Mutations in a nanobody designed against a RecA-dependent nuclease

The target was the recombination enhancement, RecA-dependent nuclease.

Target sequence: MRRPTHNEYGIQLDRNGYAPSIMPIDGFKCYKCQQWKPTERHEIFFGSGSKYNGRRDKSKQYGLWVPLCADCHRNAPDAVHNCAATRLWLEQDGQRHAMAYYHWTVADFRSRFYKNYLDITED

Starting nanobody, numbered sequentially: QVQLQESGGGLVQAGGSLRLSCAASGQTLSNYDVGWFRQAPGKEREFVALIRSDNGKKYYADSVQGRFTISRDNAETTVYLQMNSLKPEDTAVYYCAAARRDSGYEEGNAGYWGQGTQVTVSS

Backbone model:
């Protein structure tokens, strides 16, 4: 089965499966430290328990990714991959933007990403 | 899908000038923020200058402000870096890079990079 070319909202995906980011990103500016630096695309919802269409692929498909410089992504002690608090901060920020952009409830978000990162309940 | 080629580097005396060019092939740069970055031996690549695709606004690192000017040709296939009042500290490999601000189409690190051109400023 080929990779999808569009997400469920008809938005075109690039050949690596990314929709345009829905996050308030700014080109070469690192999303965390806000400095102009070479950046890498970081899928906000990645990692554990992934399956064929795991969380990382859905993060790409819904535009839930941000540019991060190497230090903020991987190298510094407070980098997303090195620091649970940093990772959670970004996951919470991503969930808020996803819910606002796609008009998702917490249940809608949880059905796609298998977890609620916010301290709110469904209304 | 965009290939970038830097040119115009070389050896120059302190106080002198050089003009770097970044030529695109594959497509124009009309939808891309284009930036110049530089890397001295043993150091990380650092930001130099950027020109935005949406409004043409220009940004400079503090170390080059007032000495360097970024510009774009009318065909939007070439971006230039005019470097005046060069100092030995400006010695580096200079890279151009292009990225869309909201990009879901580019491979890798949210953009395309050239292979670099060497600038050496002698005292």
């Amino acid at each position: 089965m080929r990779r999808p070319t569009h997400n469920e909202y008809g938005i075109q995906l690039d050949r690596n499966g990314y929709a345009p980011s829905i996050m308030p990103i700014d080109g070469f500016k690192c999303y965390k430290c806000q400095q102009w630096k070479p950046t890498e695309r970081h899928e906000i919802f990645f990692g554990s328990g992934s399956k064929y269409n795991g969380r990382r692929d859905k993060s790409k498909q819904y535009g839930l990714w941000v540019p991060l410089c190497a230090d903020c992504h991987r190298n510094a002690p407070d980098a997303v991959h090195n620091c649970a608090a940093t990772r959670l901060w970004l996951e919470q920020d991503g969930q808020r933007h996803a819910m606002a952009y796609y008009h998702w409830t917490v249940a809608d978000f949880r059905s796609r990403f298998y977890k609620n990162y916010l301290d709110i309940t469904e209304d | 899908q965009v290939q970038l080629q830097e040119s115009g580097g070389g050896l120059v005396q302190a106080g002198g000038s050089l003009r770097l060019s970044c030529a695109a092939s594959g497509q124009t740069l009309s939808n891309y923020d284009v930036g110049w970055f530089r890397q001295a031996p043993g150091k990380e690549r650092e930001f130099v200058a950027l020109i935005r695709s949406d409004n043409g606004k220009k940004y400079y690192a503090d170390s080059v402000q007032g000495r360097f000017t970024i510009s774009r040709d009318n065909a939007e296939t070439t971006v230039y870096l005019q470097m005046n009042s060069l100092k030995p500290e400006d010695t580096a490999v200079y890279y151009c890079a292009a990225a869309r601000r909201d990009s879901g189409y580019e491979e890798g690190n949210a953009g395309y990079w050239g292979q670099g051109t060497q600038v050496t400023v002698s005292s």

Every structure and outcome below reflects a computed prediction of the interface, not an experimental measurement.

Trial 1 introduced G104L+A110L into the nanobody's CDR3. G104 had only grazed the target around P20, and A110 had grazed target T39. The pair was predicted to improve binding and became the working design. L104 packed on target P20, while L110 packed against target T39, E40, R41 and P67 and formed a backbone hydrogen bond with T39. The leucines probably filled underused space, outweighing a lost salt bridge between binder R101 and target D26.

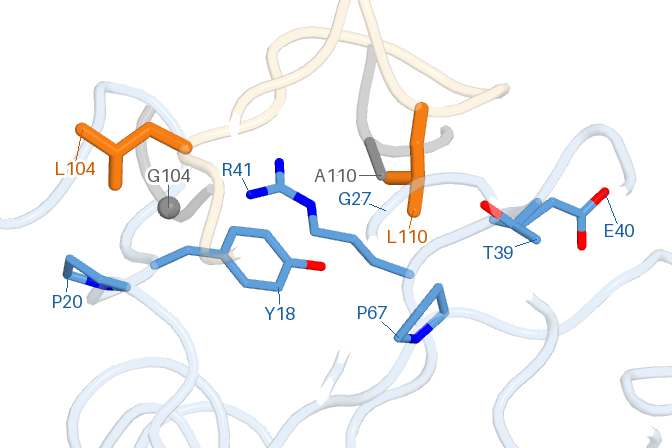
G104L+A110L near target P20, T39, E40, R41 and P67, with old side chains gray, new ones orange and target residues blue. Each close-up shows one of several predicted models, with close polar atoms joined by dashes; the text follows the consensus of the predictions, so the two can differ.

In trial 2, R52L+L104E replaced a CDR2 arginine paired with target D26 and the leucine resting on target P20. Affinity was expected to fall sharply, and no reliable complex emerged. Leucine cannot form a salt bridge and glutamate is poorly suited to a nonpolar proline ring, so either mutation could have been responsible.

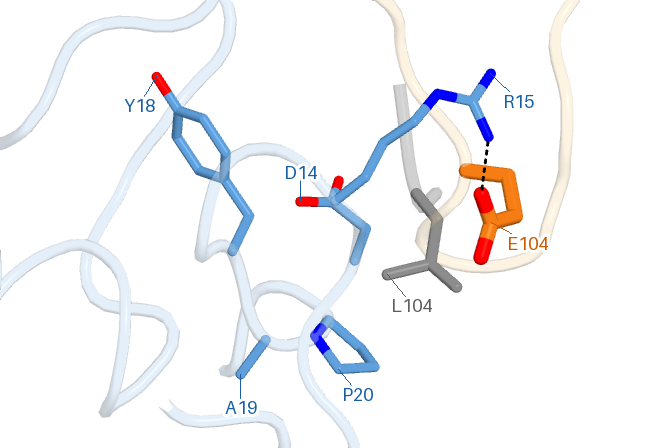
L104E beside target D14, R15, Y18, A19 and P20.

Trial 3 made A97S+S103T in CDR3, where A97 lay against target F28 and S103 scarcely reached target W65. These mutations were predicted to impair binding. S97 still met F28, and T103 hydrogen bonded to the backbone of target S21, but the nanobody shifted and its L110 lost the backbone bond to target T39. The new bonds apparently did not compensate for that rearrangement.

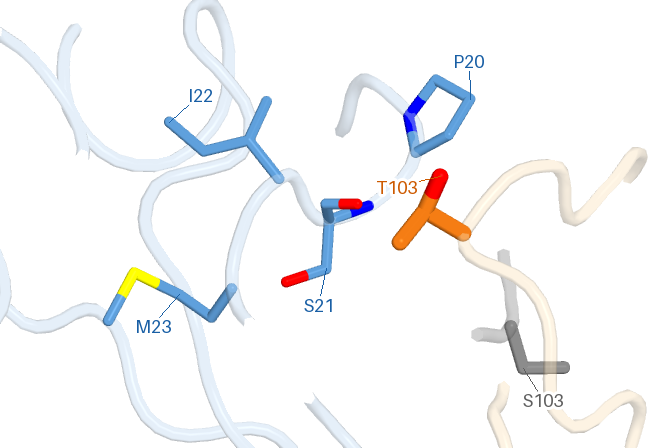
S103T near target P20, S21, I22 and M23, with the old binder laid onto the new pose.

R101P+Y105S followed in trial 4. R101 lightly contacted target I25 to G27, whereas Y105 packed on target R41 and W65 and shared a backbone-mediated hydrogen bond with R41. A large loss of affinity was predicted, and the binding mode became uncertain. Serine lacks the ring that covered these residues, and proline may also have distorted CDR3.

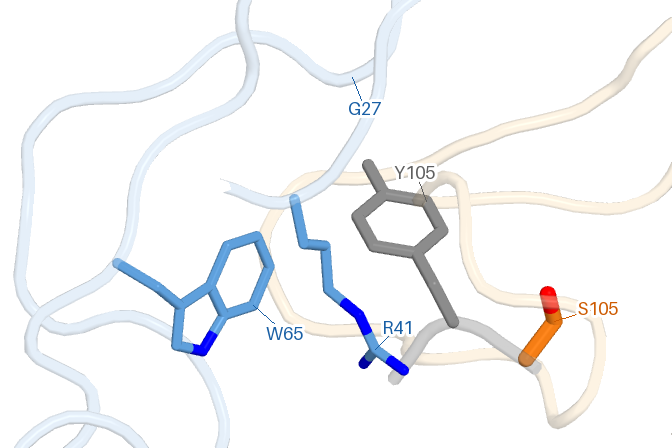
Y105S with target G27, R41 and W65.

Trial 5 combined R52Y+L110E, at the salt bridge to target D26 and the leucine lying on target T39 to R41 and P67. Binding was predicted to be severely impaired, with no dependable placement of the nanobody. Tyrosine removed the positive charge, while glutamate probably brought an unfavorable negative one near target E40.

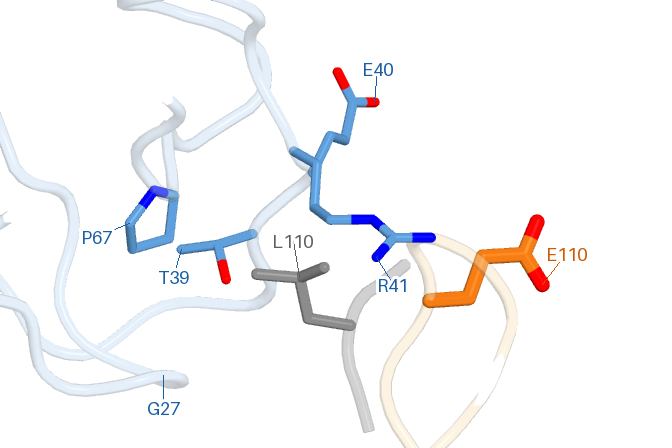
L110E near target T39, E40, R41 and P67, with the variant laid onto the earlier design's pose.

Trial 6 tested L104S+L110E, exchanging the leucines that contacted target P20 and the T39 to R41 segment. This was expected to reduce affinity greatly, and the complex could not be modelled with confidence. Although R52 was retained this time, both hydrophobic contacts had been given to polar residues, which likely weakened the loop's hold.

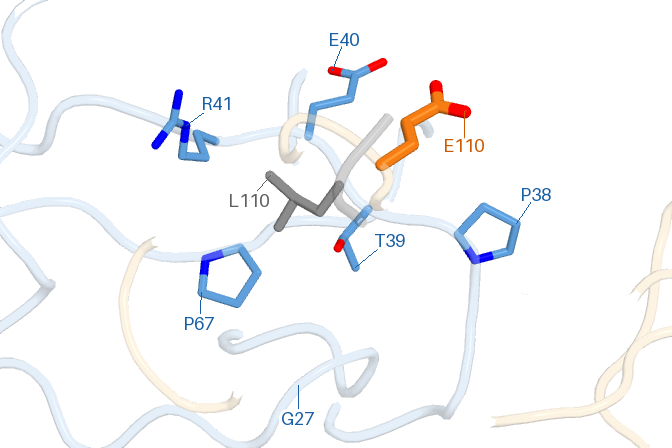
L110E alongside target P38, T39, E40, R41 and P67.

In trial 7, L50F+D102S altered a CDR2 leucine packed on target F28 and W36 and a CDR3 aspartate that skimmed target P20, S21 and W65. The prediction was for much weaker binding, without a credible docked arrangement. Phenylalanine may have crowded the target's aromatic rings, though D102 could also have helped shape its own loop.

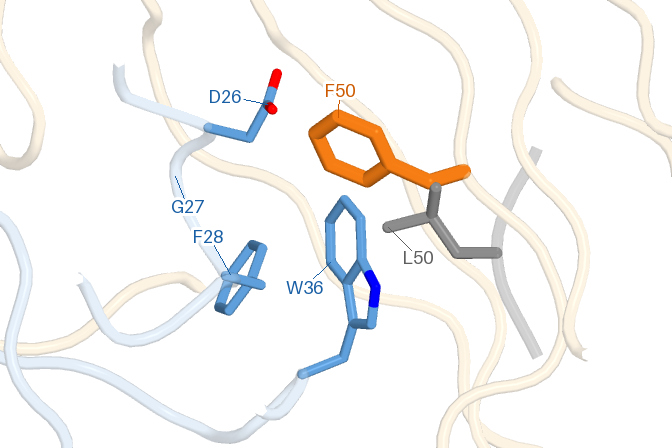
L50F near target D26, G27, F28 and W36.

Trial 8 introduced R52K+A99D. R52 paired with target D26, and A99 in CDR3 packed on target F28. The mutations were expected to enhance affinity, and both entered the working design. K52 kept the salt bridge and D99 stayed against F28. Elsewhere, binder R101 gained a hydrogen bond to the backbone of target M23, L104 reached target Q12, and L110 traded packing on target T39 and E40 for W65. The mutated residues' own contacts did not explain the gain, which may have come from a resettling of CDR3.

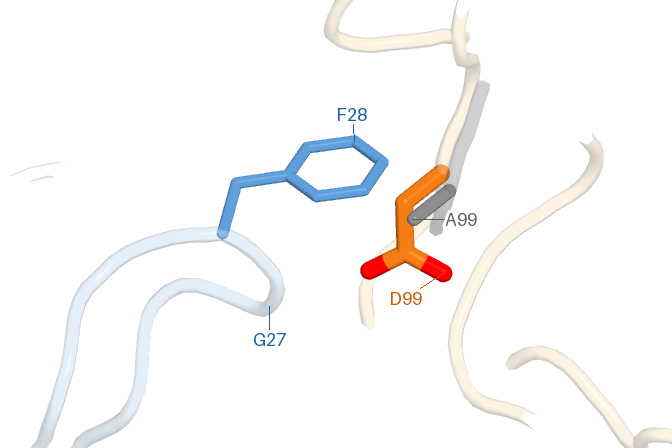
A99D next to target G27 and F28.

Trial 9 made G108M+L110V in CDR3. G108 formed a backbone hydrogen bond with target R41, and L110 now lay on target G27, R41, W65 and P67. An improvement in binding was predicted, so the pair was carried forward. M108 packed on target E40 and bonded backbone to backbone with R41, while V110 packed on target G27 and T39 and bonded to the T39 backbone. Methionine added surface that glycine lacked, and the compact valine may have let the loop lie more neatly along this target strand.

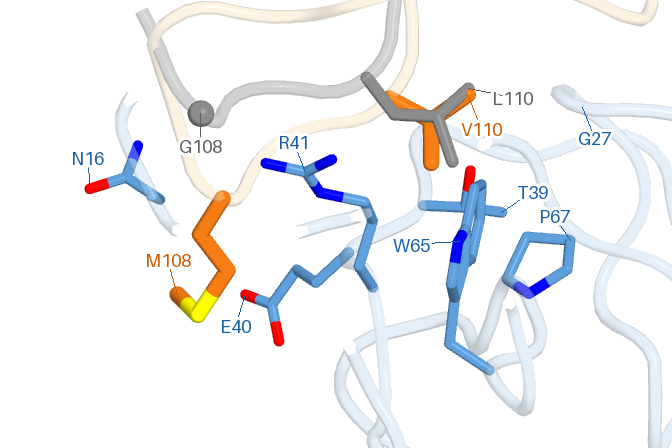
G108M+L110V among target G27, T39, E40, R41, W65 and P67.

E106V+G111E was examined in trial 10. E106 formed a salt bridge with target R15 and a backbone-mediated hydrogen bond with target N16, while G111 only brushed target F28. Expected affinity dropped steeply, and the nanobody had no well-defined position. Valine could not pair with R15, and glutamate may have been too bulky and polar beside F28.

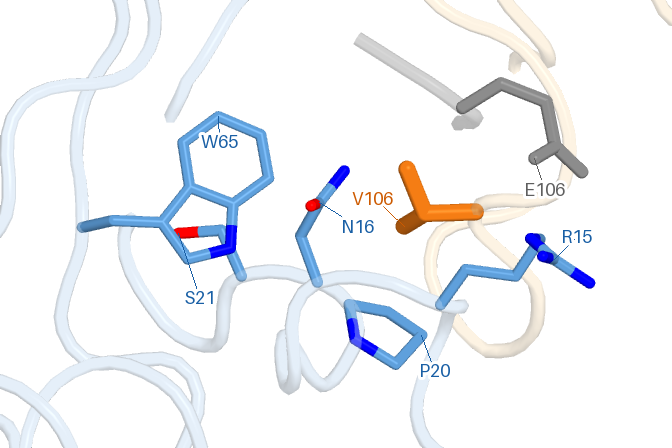
E106V near target R15, N16, P20, S21 and W65, with the variant laid onto the earlier design's pose.

Trial 11 paired E107Q+G111V, changing a glutamate with a backbone-mediated hydrogen bond to target R41 and the glycine near target F28. It was predicted to impair binding greatly. V111 packed on target G27 and F28, but the pose moved, Q107 lost the R41 bond, and binder R101 released the backbone of target S21 and M23. A side chain at 111 may have wedged the loop out of place, although the lost charge at 107 could also have mattered.

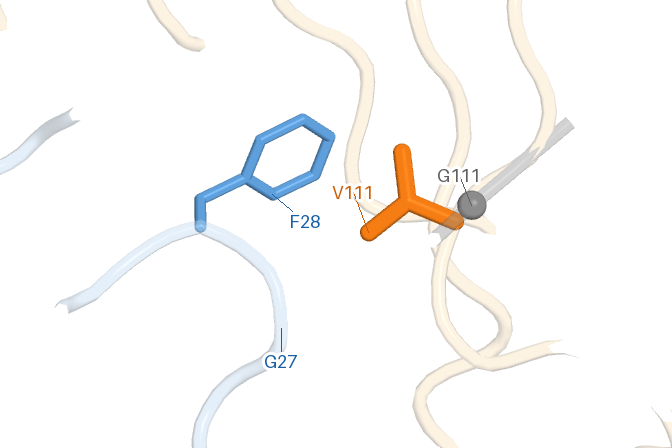
G111V beside target G27 and F28.

In trial 12, L50P+K52R changed the CDR2 residues contacting target F28 and W36 and target D26, respectively. Far lower affinity was expected, and no trustworthy pose was found. Because arginine had paired with D26 in earlier designs, proline was the likelier cause, removing leucine's packing and perhaps disrupting the nanobody's strand.

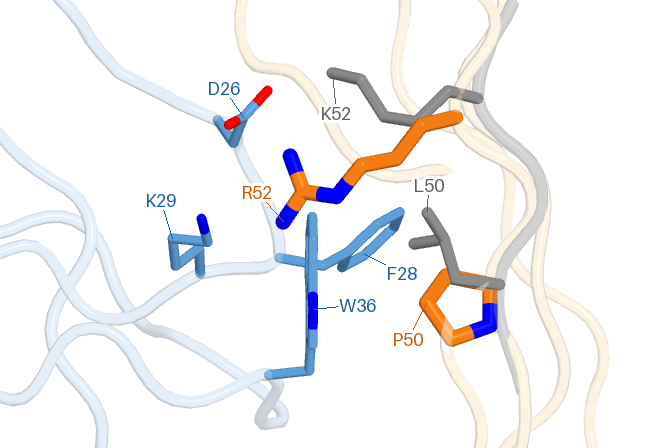
L50P+K52R near target D26, F28, K29 and W36, with the variant laid onto the earlier design's pose.

Trial 13 applied L50Q+R101Y to the leucine on target F28 and W36 and the arginine bonded to the backbone of target S21 and M23. Predicted binding deteriorated markedly, leaving the interface unresolved. Glutamine probably suited the aromatic patch poorly, and tyrosine was unlikely to reproduce arginine's hydrogen bonds.

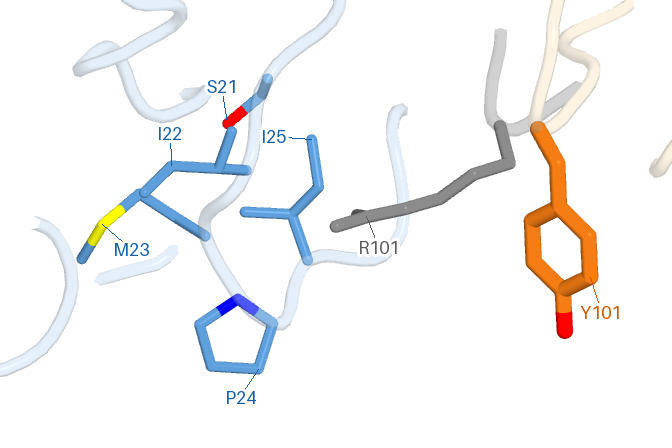
R101Y along target S21 to I25, with the variant laid onto the earlier design's pose.

Y59A+Y105F made up trial 14. Y59 in CDR2 rested on target W36, while Y105 packed on target R41 and W65 and now had a backbone-mediated hydrogen bond with target D14. The pair was expected to reduce affinity. A59 still touched W36 and F105 still met R41, but the D14 bond and W65 packing disappeared. The hydroxyl may have positioned the ring at 105, and alanine offered W36 less surface.

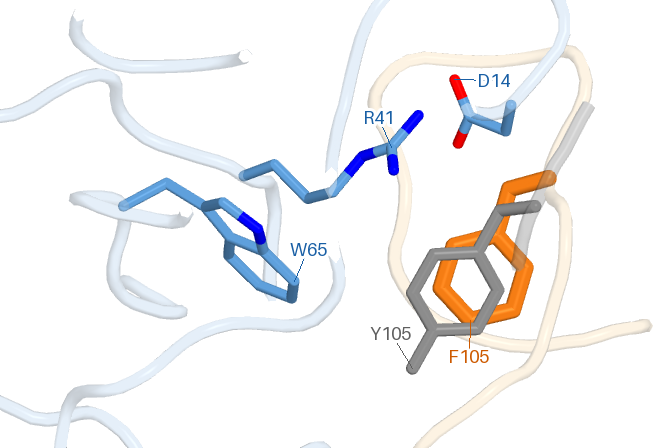
Y105F with target D14, R41 and W65.

Trial 15 introduced A97P+D99W at the CDR3 positions packed against target F28. A severe impairment of binding was predicted. P97 remained on F28 and W99 spread across target I25 to F28, yet the nanobody shifted, its R101 lost the bonds to target S21 and M23, and its L104 left target D14. The bulky ring or the rigid proline seemingly displaced the rest of the loop.

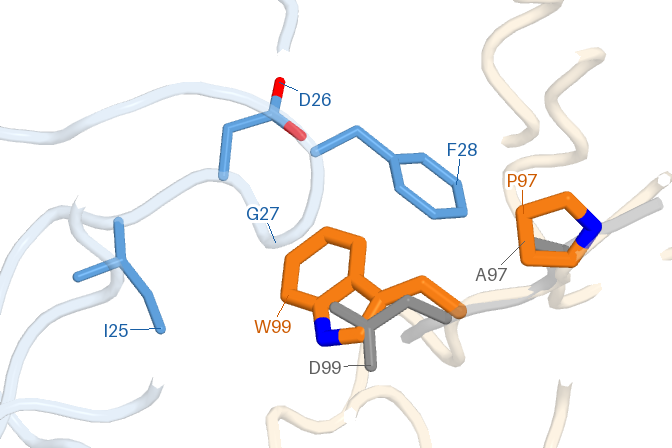
A97P+D99W against target I25, D26, G27 and F28.

In trial 16, Y59R+D99S replaced residues lying on target W36 and F28, respectively. Affinity was expected to decline. Both new side chains kept those partners, but binder R101 lost its bond to target S21, and binder Y105 lost its contacts with target D14 and W65. D99 may therefore have helped organize CDR3, though its effect could not be separated from that of losing the Y59 ring.

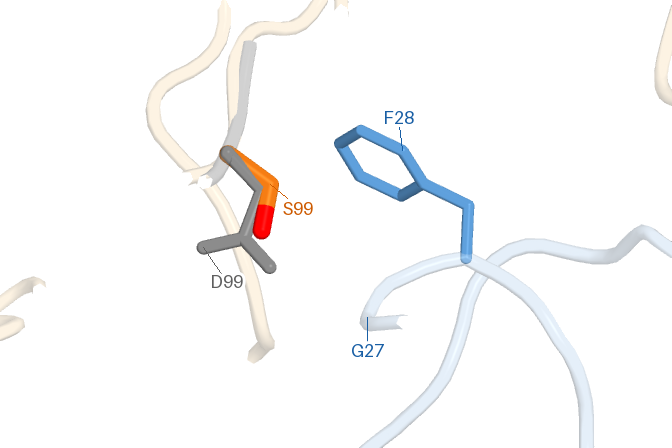
D99S near target G27 and F28.

Trial 17 combined Y105S+V110E. Y105 engaged target D14, R41 and W65, and V110 sat on target G27 and T39. The mutations were predicted to impair binding heavily, and no convincing complex was obtained. Each had appeared in similarly poor variants with other partners, consistent with a need for a ring at 105 and a nonpolar side chain at 110.

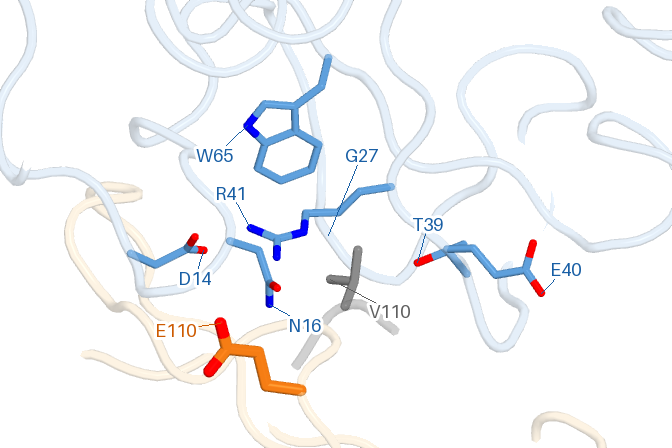
V110E near target G27, T39, E40, R41 and W65, with the variant laid onto the earlier design's pose.

The best design was that of trial 9, which carried R52K+A99D+G104L+G108M+A110V relative to the start. It had a confidently modelled interface and was predicted to bind far better than the starting nanobody.

Final sequence: QVQLQESGGGLVQAGGSLRLSCAASGQTLSNYDVGWFRQAPGKEREFVALIKSDNGKKYYADSVQGRFTISRDNAETTVYLQMNSLKPEDTAVYYCAADRRDSLYEEMNVGYWGQGTQVTVSS

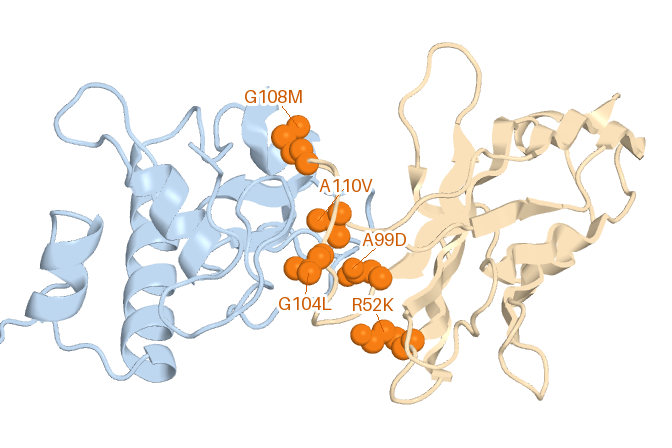
The final complex, with the target pale blue, the binder pale orange and side chains that differ from the start as orange spheres.

Since every trial changed a pair of residues, the preferences at single positions remain inferences. The predictions favored a binder that covered target F28, W36 and P38 with hydrophobic and aromatic side chains, supplied by framework F37, F47 and W113 and by CDR2 L50 and Y59. They also favored lysine or arginine at binder position 52 opposite target D26, and glutamate at 106 opposite target R15.

Within CDR3, the favored arrangement placed R101 by the backbone of target S21 and M23, L104 on target P20, and Y105 on target R41 and W65. Binder E107, M108 and a modest nonpolar residue at 110 followed target T39 to R41, combining backbone hydrogen bonds with packing. Near target F28, the predictions favored the compact binder residues A97, D99 and G111. They disfavored variants with added bulk at those positions, polar residues at 104 or 110, replacements for L50, or prolines in the contacting segments. New local contacts brought no predicted benefit when the nanobody shifted and gave up those it already had.